# A helical minibinder against Stenotrophomonas NADH:ubiquinone oxidoreductase

This site on Stenotrophomonas NADH:ubiquinone oxidoreductase posed a problem of mixed chemistry. Leucine and tyrosine side chains lay among charged residues and polar loops, so a binder had to cover greasy surface without burying polar groups unpaired. All structures and outcomes here came from a prediction model, and real binding may differ.

The target sequence, possibly one domain of the protein: MKPLLVLALLAGIGILPTTDASAQTTPLVCQENFARSEAYLTCRVNSVEVVAGRCQMQIPCQRNNGATYLNHGSYDVARLQNLCNRDGMLVYGCPPRP

The starting binder: GDDGDDDDAADYLARDIAYMKRKYRYLKRELASSGKSEEERRLLRFQIEYMQKAMKEYLRRQQQ

Co-folded model of the target and the binder:
């Protein structure tokens, strides 16, 4: 539902300069950006909440031995796609696996 | 260290591949099920497509 004509209602005051319209993080956007990461191949998303504009997520990941390690963190939307799973733990920058 | 133990590394690679195949099938079943909203279907299609691309790249790296 997009009565984004609600935008018109905000045009008088609540319209930010729209320079940071991307600051409107939603759970859907969180999931989409995480799905772009290498981590997504071997991790799941148990829950997503947006707290203070950040993606607060529970992300169980498969360890090298097949067990599950639960990552619980608060992520900037833009950094989600840079996550990799290393032995169940989410790390940025995708370091080489052993 | 242990040189030449990449066969054990192949074990977790096989586990990773099995996990990915399972997840891919699950997502496809979810997309095919009834009762999903249009937004849920769009997310599922996005996830399936992106995962398929990433899975192919992961498998390509394994074949070296």
């Amino acid at each position: 539902m997009k009565p984004l004509l609600v935008l018109a209602l905000l045009a008088g005051i609540g319209i930010l300069p729209t320079t940071d319209a991307s600051a409107q993080t939603t759970p859907l956007v969180c999931q989409e950006n995480f799905a772009r990461s290498e981590a997504y191949l071997t991790c799941r998303v148990n829950s997503v909440e947006v707290v203070a504009g950040r993606c607060q997520m529970q992300i169980p990941c498969q360890r090298n031995n097949g067990a599950t390690y639960l990552n619980h963190g608060s992520y900037d939307v833009a950094r989600l796609q840079n996550l990799c799973n290393r032995d169940g733990m989410l790390v940025y920058g995708c370091p080489p696996r052993p | 260290g242990d040189d030449g133990d990449d066969d054990d590394a192949a074990d977790y690679l096989a586990r990773d591949i099995a996990y990915m195949k399972r997840k891919y099938r699950y997502l496809k079943r979810e997309l095919a099920s009834s009762g999903k909203s249009e937004e849920e279907r769009r997310l599922l299609r996005f996830q399936i497509e992106y995962m398929q691309k990433a899975m192919k790249e992961y498998l390509r790296r394994q074949q070296q």

The binder's first helix lay along target residues Y40 to C43 and reached toward Q62, N64 and N65. Its second helix ran from target L28 past A35 and R36 to L41. Each variant was made from, and compared with, the baseline, meaning the best design up to that point.

## The helix end at target A35 to S37

The first variant changed L to N at position 13 and Y to R at position 50, and predicted affinity rose sharply. Position 13, on the first helix, merely went from grazing target R97 to having no stable contact. On the second helix, Y50 had packed against target A35 and R36 and hydrogen-bonded to the R36 backbone. R50 bonded to the backbone of A35 and S37 and leaned on R36 and L41. Arginine donates hydrogen bonds well to carbonyls at the end of a helix, which may explain the gain, although it was not tested alone. Both substitutions entered the baseline.

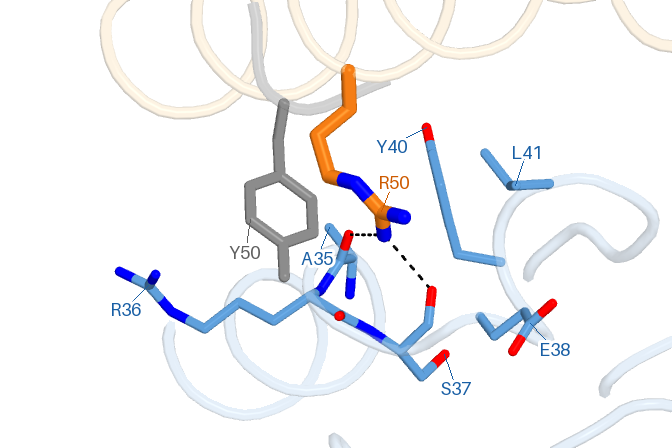
Y to R at position 50 near target A35, R36, S37 and L41, with the old side chain gray, the new one orange and the target blue. In every panel, a dashed line is a polar contact in that particular model; the discussion ignores those that don't recur across predictions.

## The surface around target Y40 to R44

With Y to H at position 19 and Q to I at position 47, predicted affinity fell steeply. Binder Y19, on the first helix, had packed against target L41, T42, C43 and Q62 and hydrogen-bonded to the R44 backbone, while Q47, on the second, had rested on target Y40. The variant could not be placed reliably, so the loss could not be traced to either position.

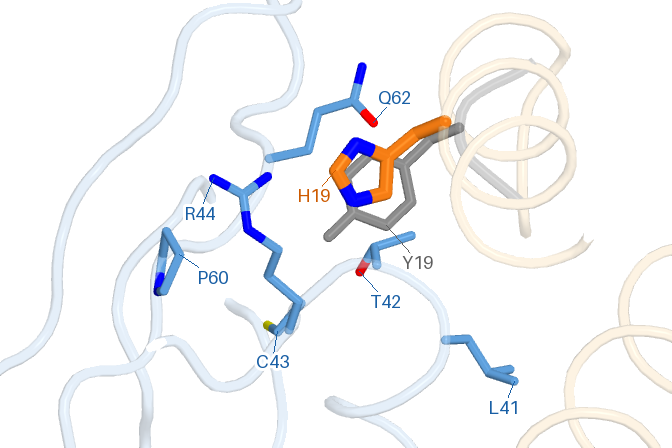
Y to H at position 19, overlaid on the baseline pose beside target L41, T42, C43 and Q62.

Changing D to Q at position 16 and Y to N at position 19 was expected to hurt. Binder D16 had packed on target T42, whereas Q16 only brushed T42 and Q62. N19 hydrogen-bonded to target Q62 but gave up the ring's broad packing, and binder M20 lost touch with target L41. A small amide probably could not replace that much surface.

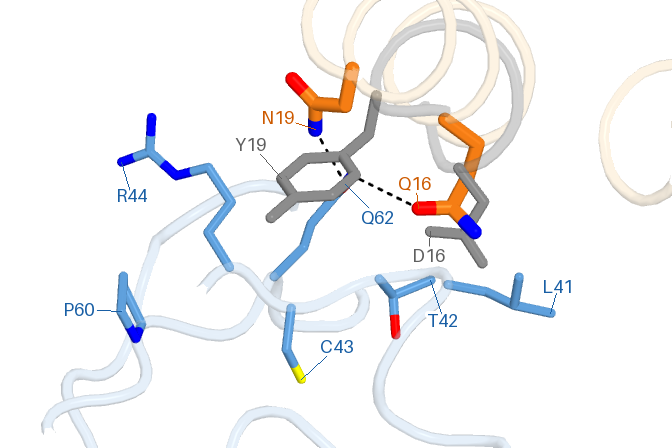
Y to N at position 19 and D to Q at position 16, with target L41, T42, C43 and Q62.

Next came R to S at position 15 and K to Y at position 23, both on the first helix, and predicted affinity dropped a long way. Binder R15 had lain against target N65. K23 had packed on target Y40 and hydrogen-bonded to the backbone of Y40 and C43. No trustworthy pose emerged, but a rigid tyrosine seemed unlikely to reach carbonyls as a flexible lysine could.

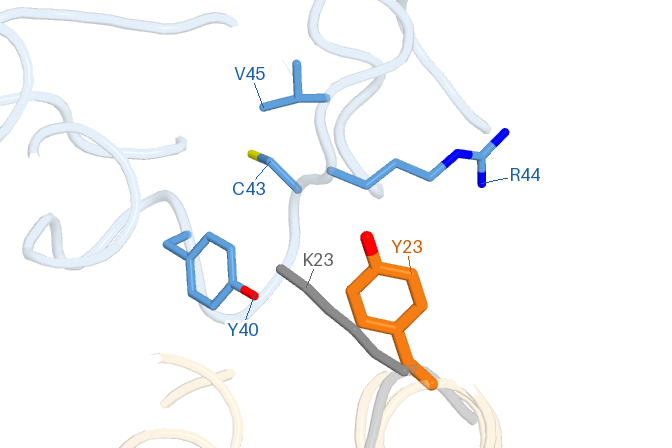
K to Y at position 23, overlaid on the baseline pose near target Y40, C43 and R44.

K to L at position 23, paired with L to W at position 27, was expected to hurt badly, and the binder's placement was again uncertain. A leucine side chain cannot donate the hydrogen bonds that K23 had made. Tryptophan also added bulk where L27 had only skimmed target Y40, so either substitution could have been responsible.

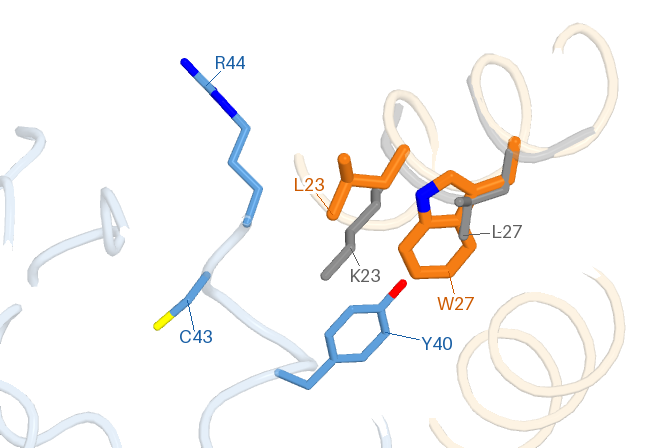
K to L at position 23 and L to W at position 27, overlaid on the baseline pose with target Y40, C43 and R44.

One variant combined D to H at position 7, M to A at position 20 and L to R at position 27. Predicted affinity fell heavily. Yet position 7 stayed clear of the target, A20 still touched target L41 as the methionine had, and R27 grazed target Y40 as the leucine had. These first-helix contacts did not explain the loss.

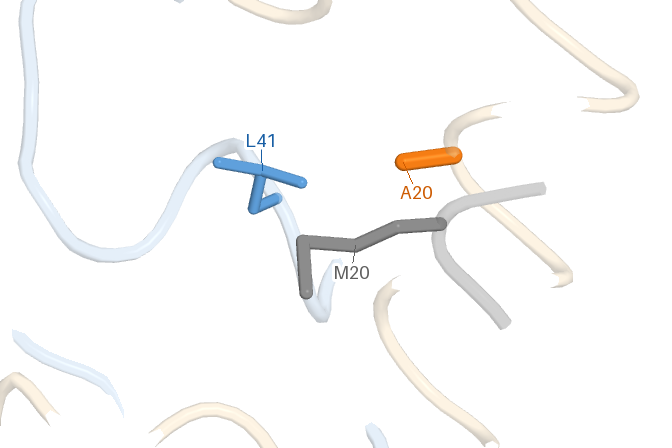
M to A at position 20, beside target L41.

N to A at position 13, Y to M at position 19 and F to H at position 46 were together expected to hurt greatly. Binder N13 had made no lasting contact, but Y19 had covered target L41 to C43, and F46, on the second helix, had lain over target A35 and R36. With no dependable pose, the loss of these broad rings was only a plausible cause.

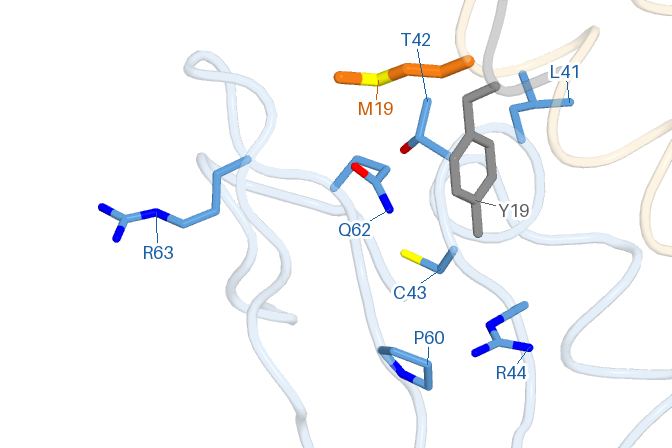
Y to M at position 19, with target L41, T42, C43, R44 and Q62.

## The face from target L28 to R36

On the second helix, L to H at position 43, Q to L at position 47 and R to F at position 50 brought a large fall in predicted affinity. Binder L43 had packed on target Q31 and E32, and Q47 on target Y40. Phenylalanine could not supply R50's side-chain hydrogen bonds to the target backbone, but the variant had no credible pose in which to separate the effects.

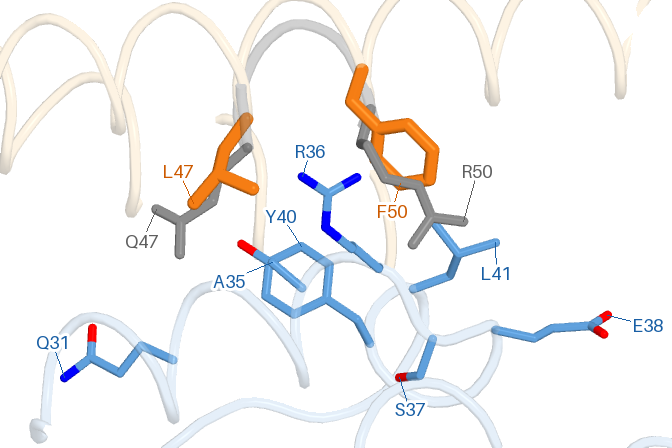
R to F at position 50 and Q to L at position 47, overlaid on the baseline pose near target A35, R36, S37 and Y40.

Predicted affinity also fell far with E to G at position 40 and F to L at position 46. Binder E40 had rested on target L28, and F46 on A35 and R36; neither replacement held a contact, though binder E39 settled against L28. Leucine probably lacked the reach and flat face of the ring, and glycine may also have loosened the second helix.

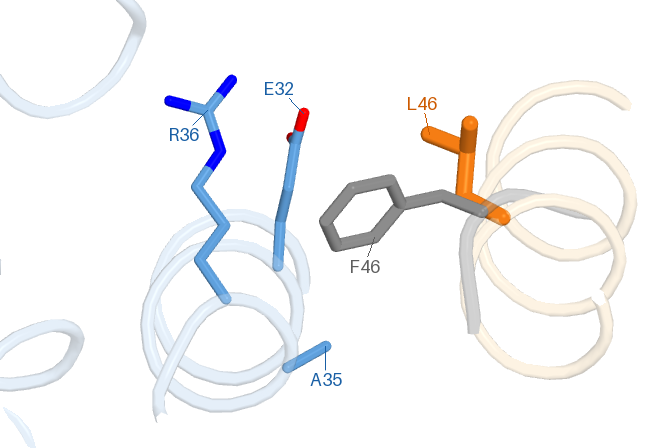
F to L at position 46, facing target E32, A35 and R36.

## The rims at target N65 and L28, and the surface between

R to K at position 15 with E to I at position 39 was expected to hurt. Binder K15 kept the arginine's packing on target N65, added a hydrogen bond to that residue's backbone, and bonded through its own backbone to target Q62. On the second helix, I39 packed on target L28, which the glutamate had hardly reached. These added contacts left the decline unexplained.

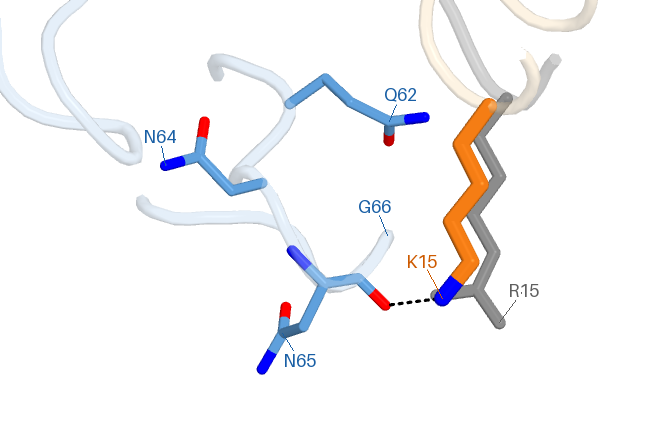
R to K at position 15, among target Q62, N64, N65 and G66.

When R to Y at position 15 was combined with L to N at position 43, predicted affinity fell severely. The binder could not be positioned with confidence. The substitutions altered opposite ends of the interface, R15's contact with target N65 and L43's with target Q31 and E32, and this variant alone could not distinguish them.

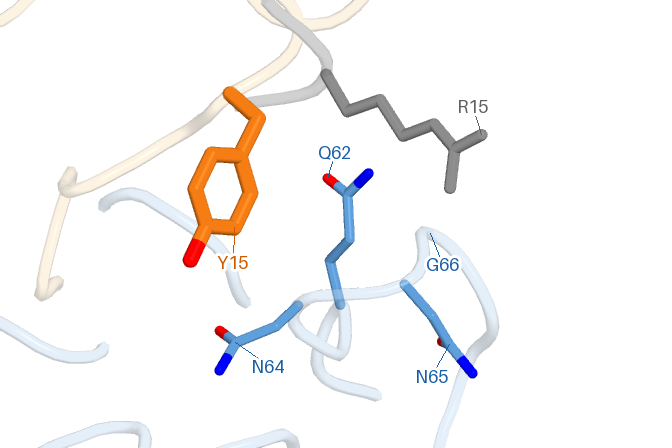
R to Y at position 15, overlaid on the baseline pose by target Q62, N64, N65 and G66.

Y to H at position 19, this time with E to S at position 39, was expected to hurt a great deal. Binder S39 skimmed target L28 just as the glutamate had. H19 packed on target T42, R44 and Q62 but lost the tyrosine's contacts with L41 and C43 and its hydrogen bond to the R44 backbone. The shorter, more polar ring was therefore the likelier cause.

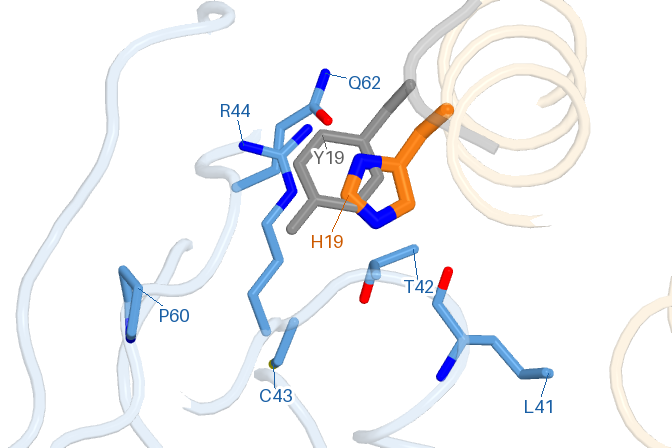
Y to H at position 19, against target L41, T42, C43, R44 and Q62.

D to E at position 7 and R to Y at position 15 left predicted affinity about level. Position 7 remained out of contact, but the pose shifted: binder Y15 packed on target L41 instead of N65, and binder A10 and D11 formed backbone hydrogen bonds with target N64 and D87. Since tyrosine could be accommodated here, the asparagine at binder position 43 became the stronger suspect in the earlier pairing. The baseline was kept.

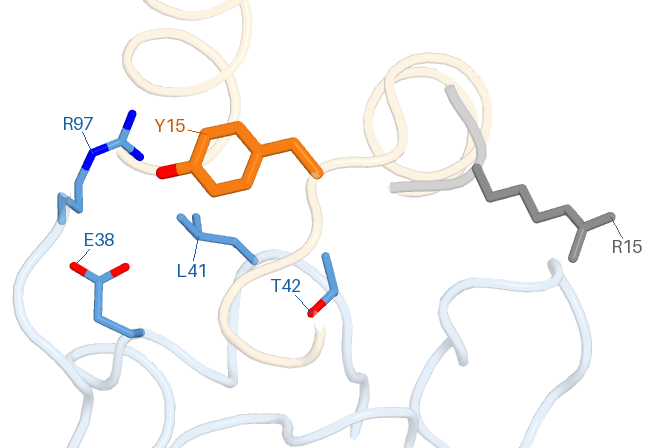
R to Y at position 15, with the old binder overlaid on the new pose near target E38, L41, T42 and R97.

## The periphery near target N64, L28 and L41

With Y to Q at position 12 and D to K at position 16, predicted affinity rose. Binder Y12 had only grazed target R97, whereas Q12 packed against target N64, a suitably polar neighbor for an amide. K16 packed on target T42 as the aspartate had, so the contacts showed no clear role for the reversed charge. Both first-helix substitutions were carried forward, with their separate contributions unknown.

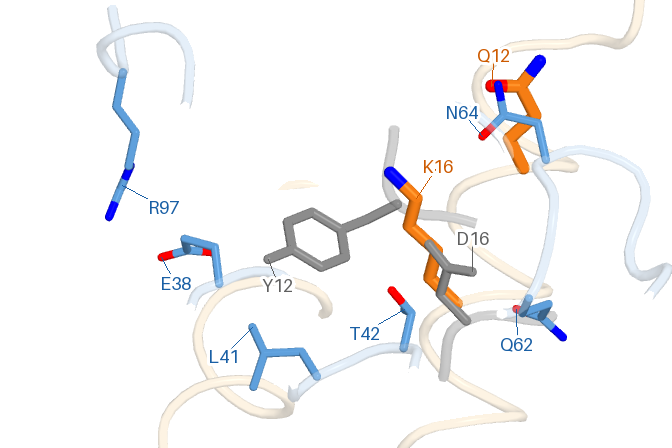
D to K at position 16 and Y to Q at position 12, near target T42, Q62, N64 and R97.

E to A at position 39 and K to R at position 53 made little difference to predicted affinity, and neither was kept. Binder A39 brushed target L28 as the glutamate had, and position 53 stayed off the target. Both second-helix positions appeared to contribute little.

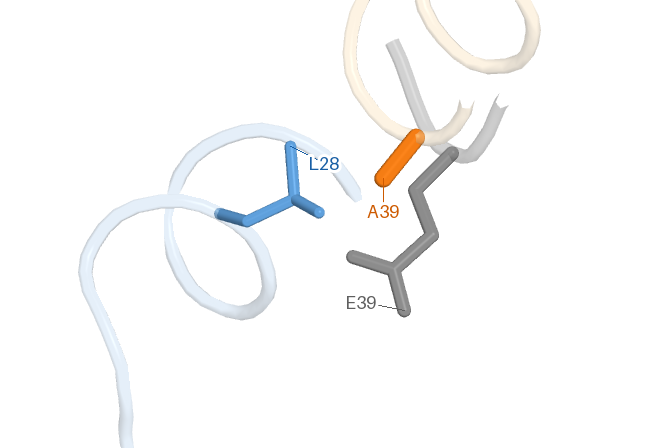
E to A at position 39, beside target L28.

M to A at position 20, I to T at position 48 and Q to R at position 52 were expected to help, and they joined the baseline. Binder A20 gave up the methionine's contact with target L41, while R50 moved its packing from target R36 to L41. Positions 48 and 52, on the second helix, had no stable contact before or after. The source of the gain was unclear, but alanine at position 20 was evidently tolerated, despite the earlier loss in different company.

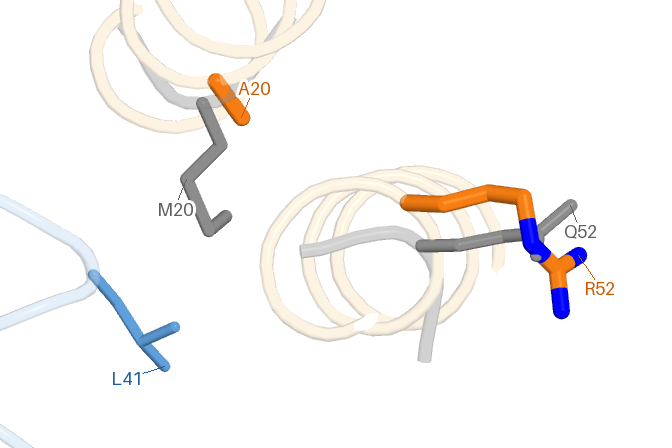
M to A at position 20 and Q to R at position 52, with target L41.

Predicted affinity held roughly steady with Q to E at position 12, R to Y at position 15 and T to I at position 48. Binder E12 kept the packing on target N64. Y15 packed on target N65 and G66 and hydrogen-bonded to the backbone of N65, where arginine had used that of N64. Position 48 stayed out of contact. The loop seemed to accept either arrangement, and the baseline stood.

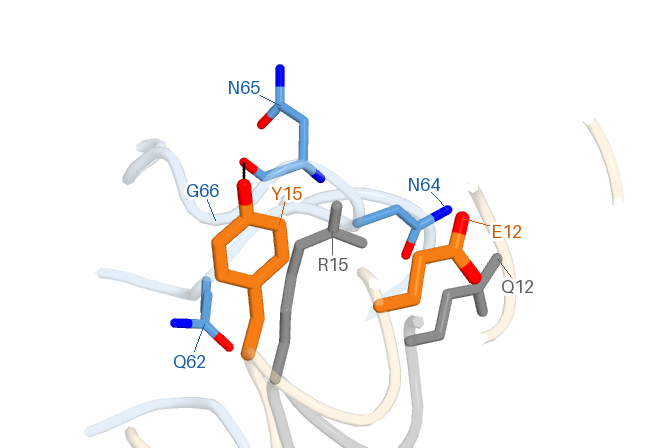
R to Y at position 15 and Q to E at position 12, by target Q62, N64, N65 and G66.

## What the target asked of a binder

The best design overall: GDDGDDDDAADQNARKIAYAKRKYRYLKRELASSGKSEEERRLLRFQTERMRKAMKEYLRRQQQ

It differed from the start by Q12, N13, K16, A20, T48, R50 and R52. Its modelled interface was confident, and its predicted affinity was far higher.

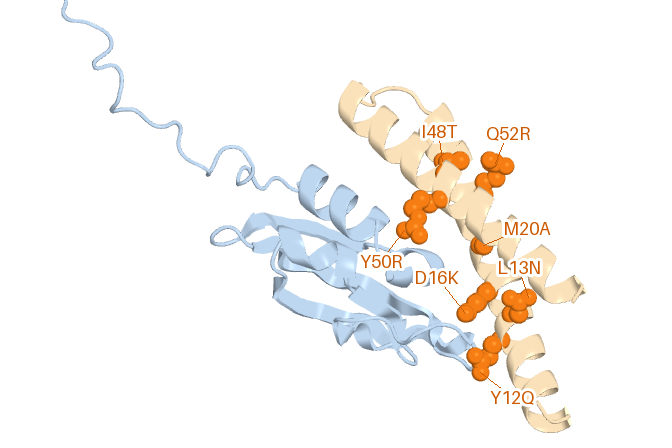
The final complex, with the target pale blue, the binder pale orange and side chains that differ from the start as orange spheres.

The predictions favored long hydrogen-bond donors aimed at the target's backbone: binder R50 at target A35 to S37, and binder K23 at target Y40 and C43. They also favored broad aromatic rings, with binder Y19 over target T42, C43 and Q62, and binder F46 over target A35 and R36. Around these, binder L43 packed on target Q31 and E32, binder Q47, M51 and A54 covered target Y40 and L41, and binder R42 formed a salt bridge with target E32.

The edges were more forgiving in the models. Binder position 12 accepted glutamine or glutamate, position 15 arginine or tyrosine, and positions 20 and 39 alanine. The predictions argued against smaller side chains at binder positions 19 and 46, ring or greasy replacements for K23 and R50, polar replacements for L43, and glycine at position 40, though all of this evidence came from combined substitutions.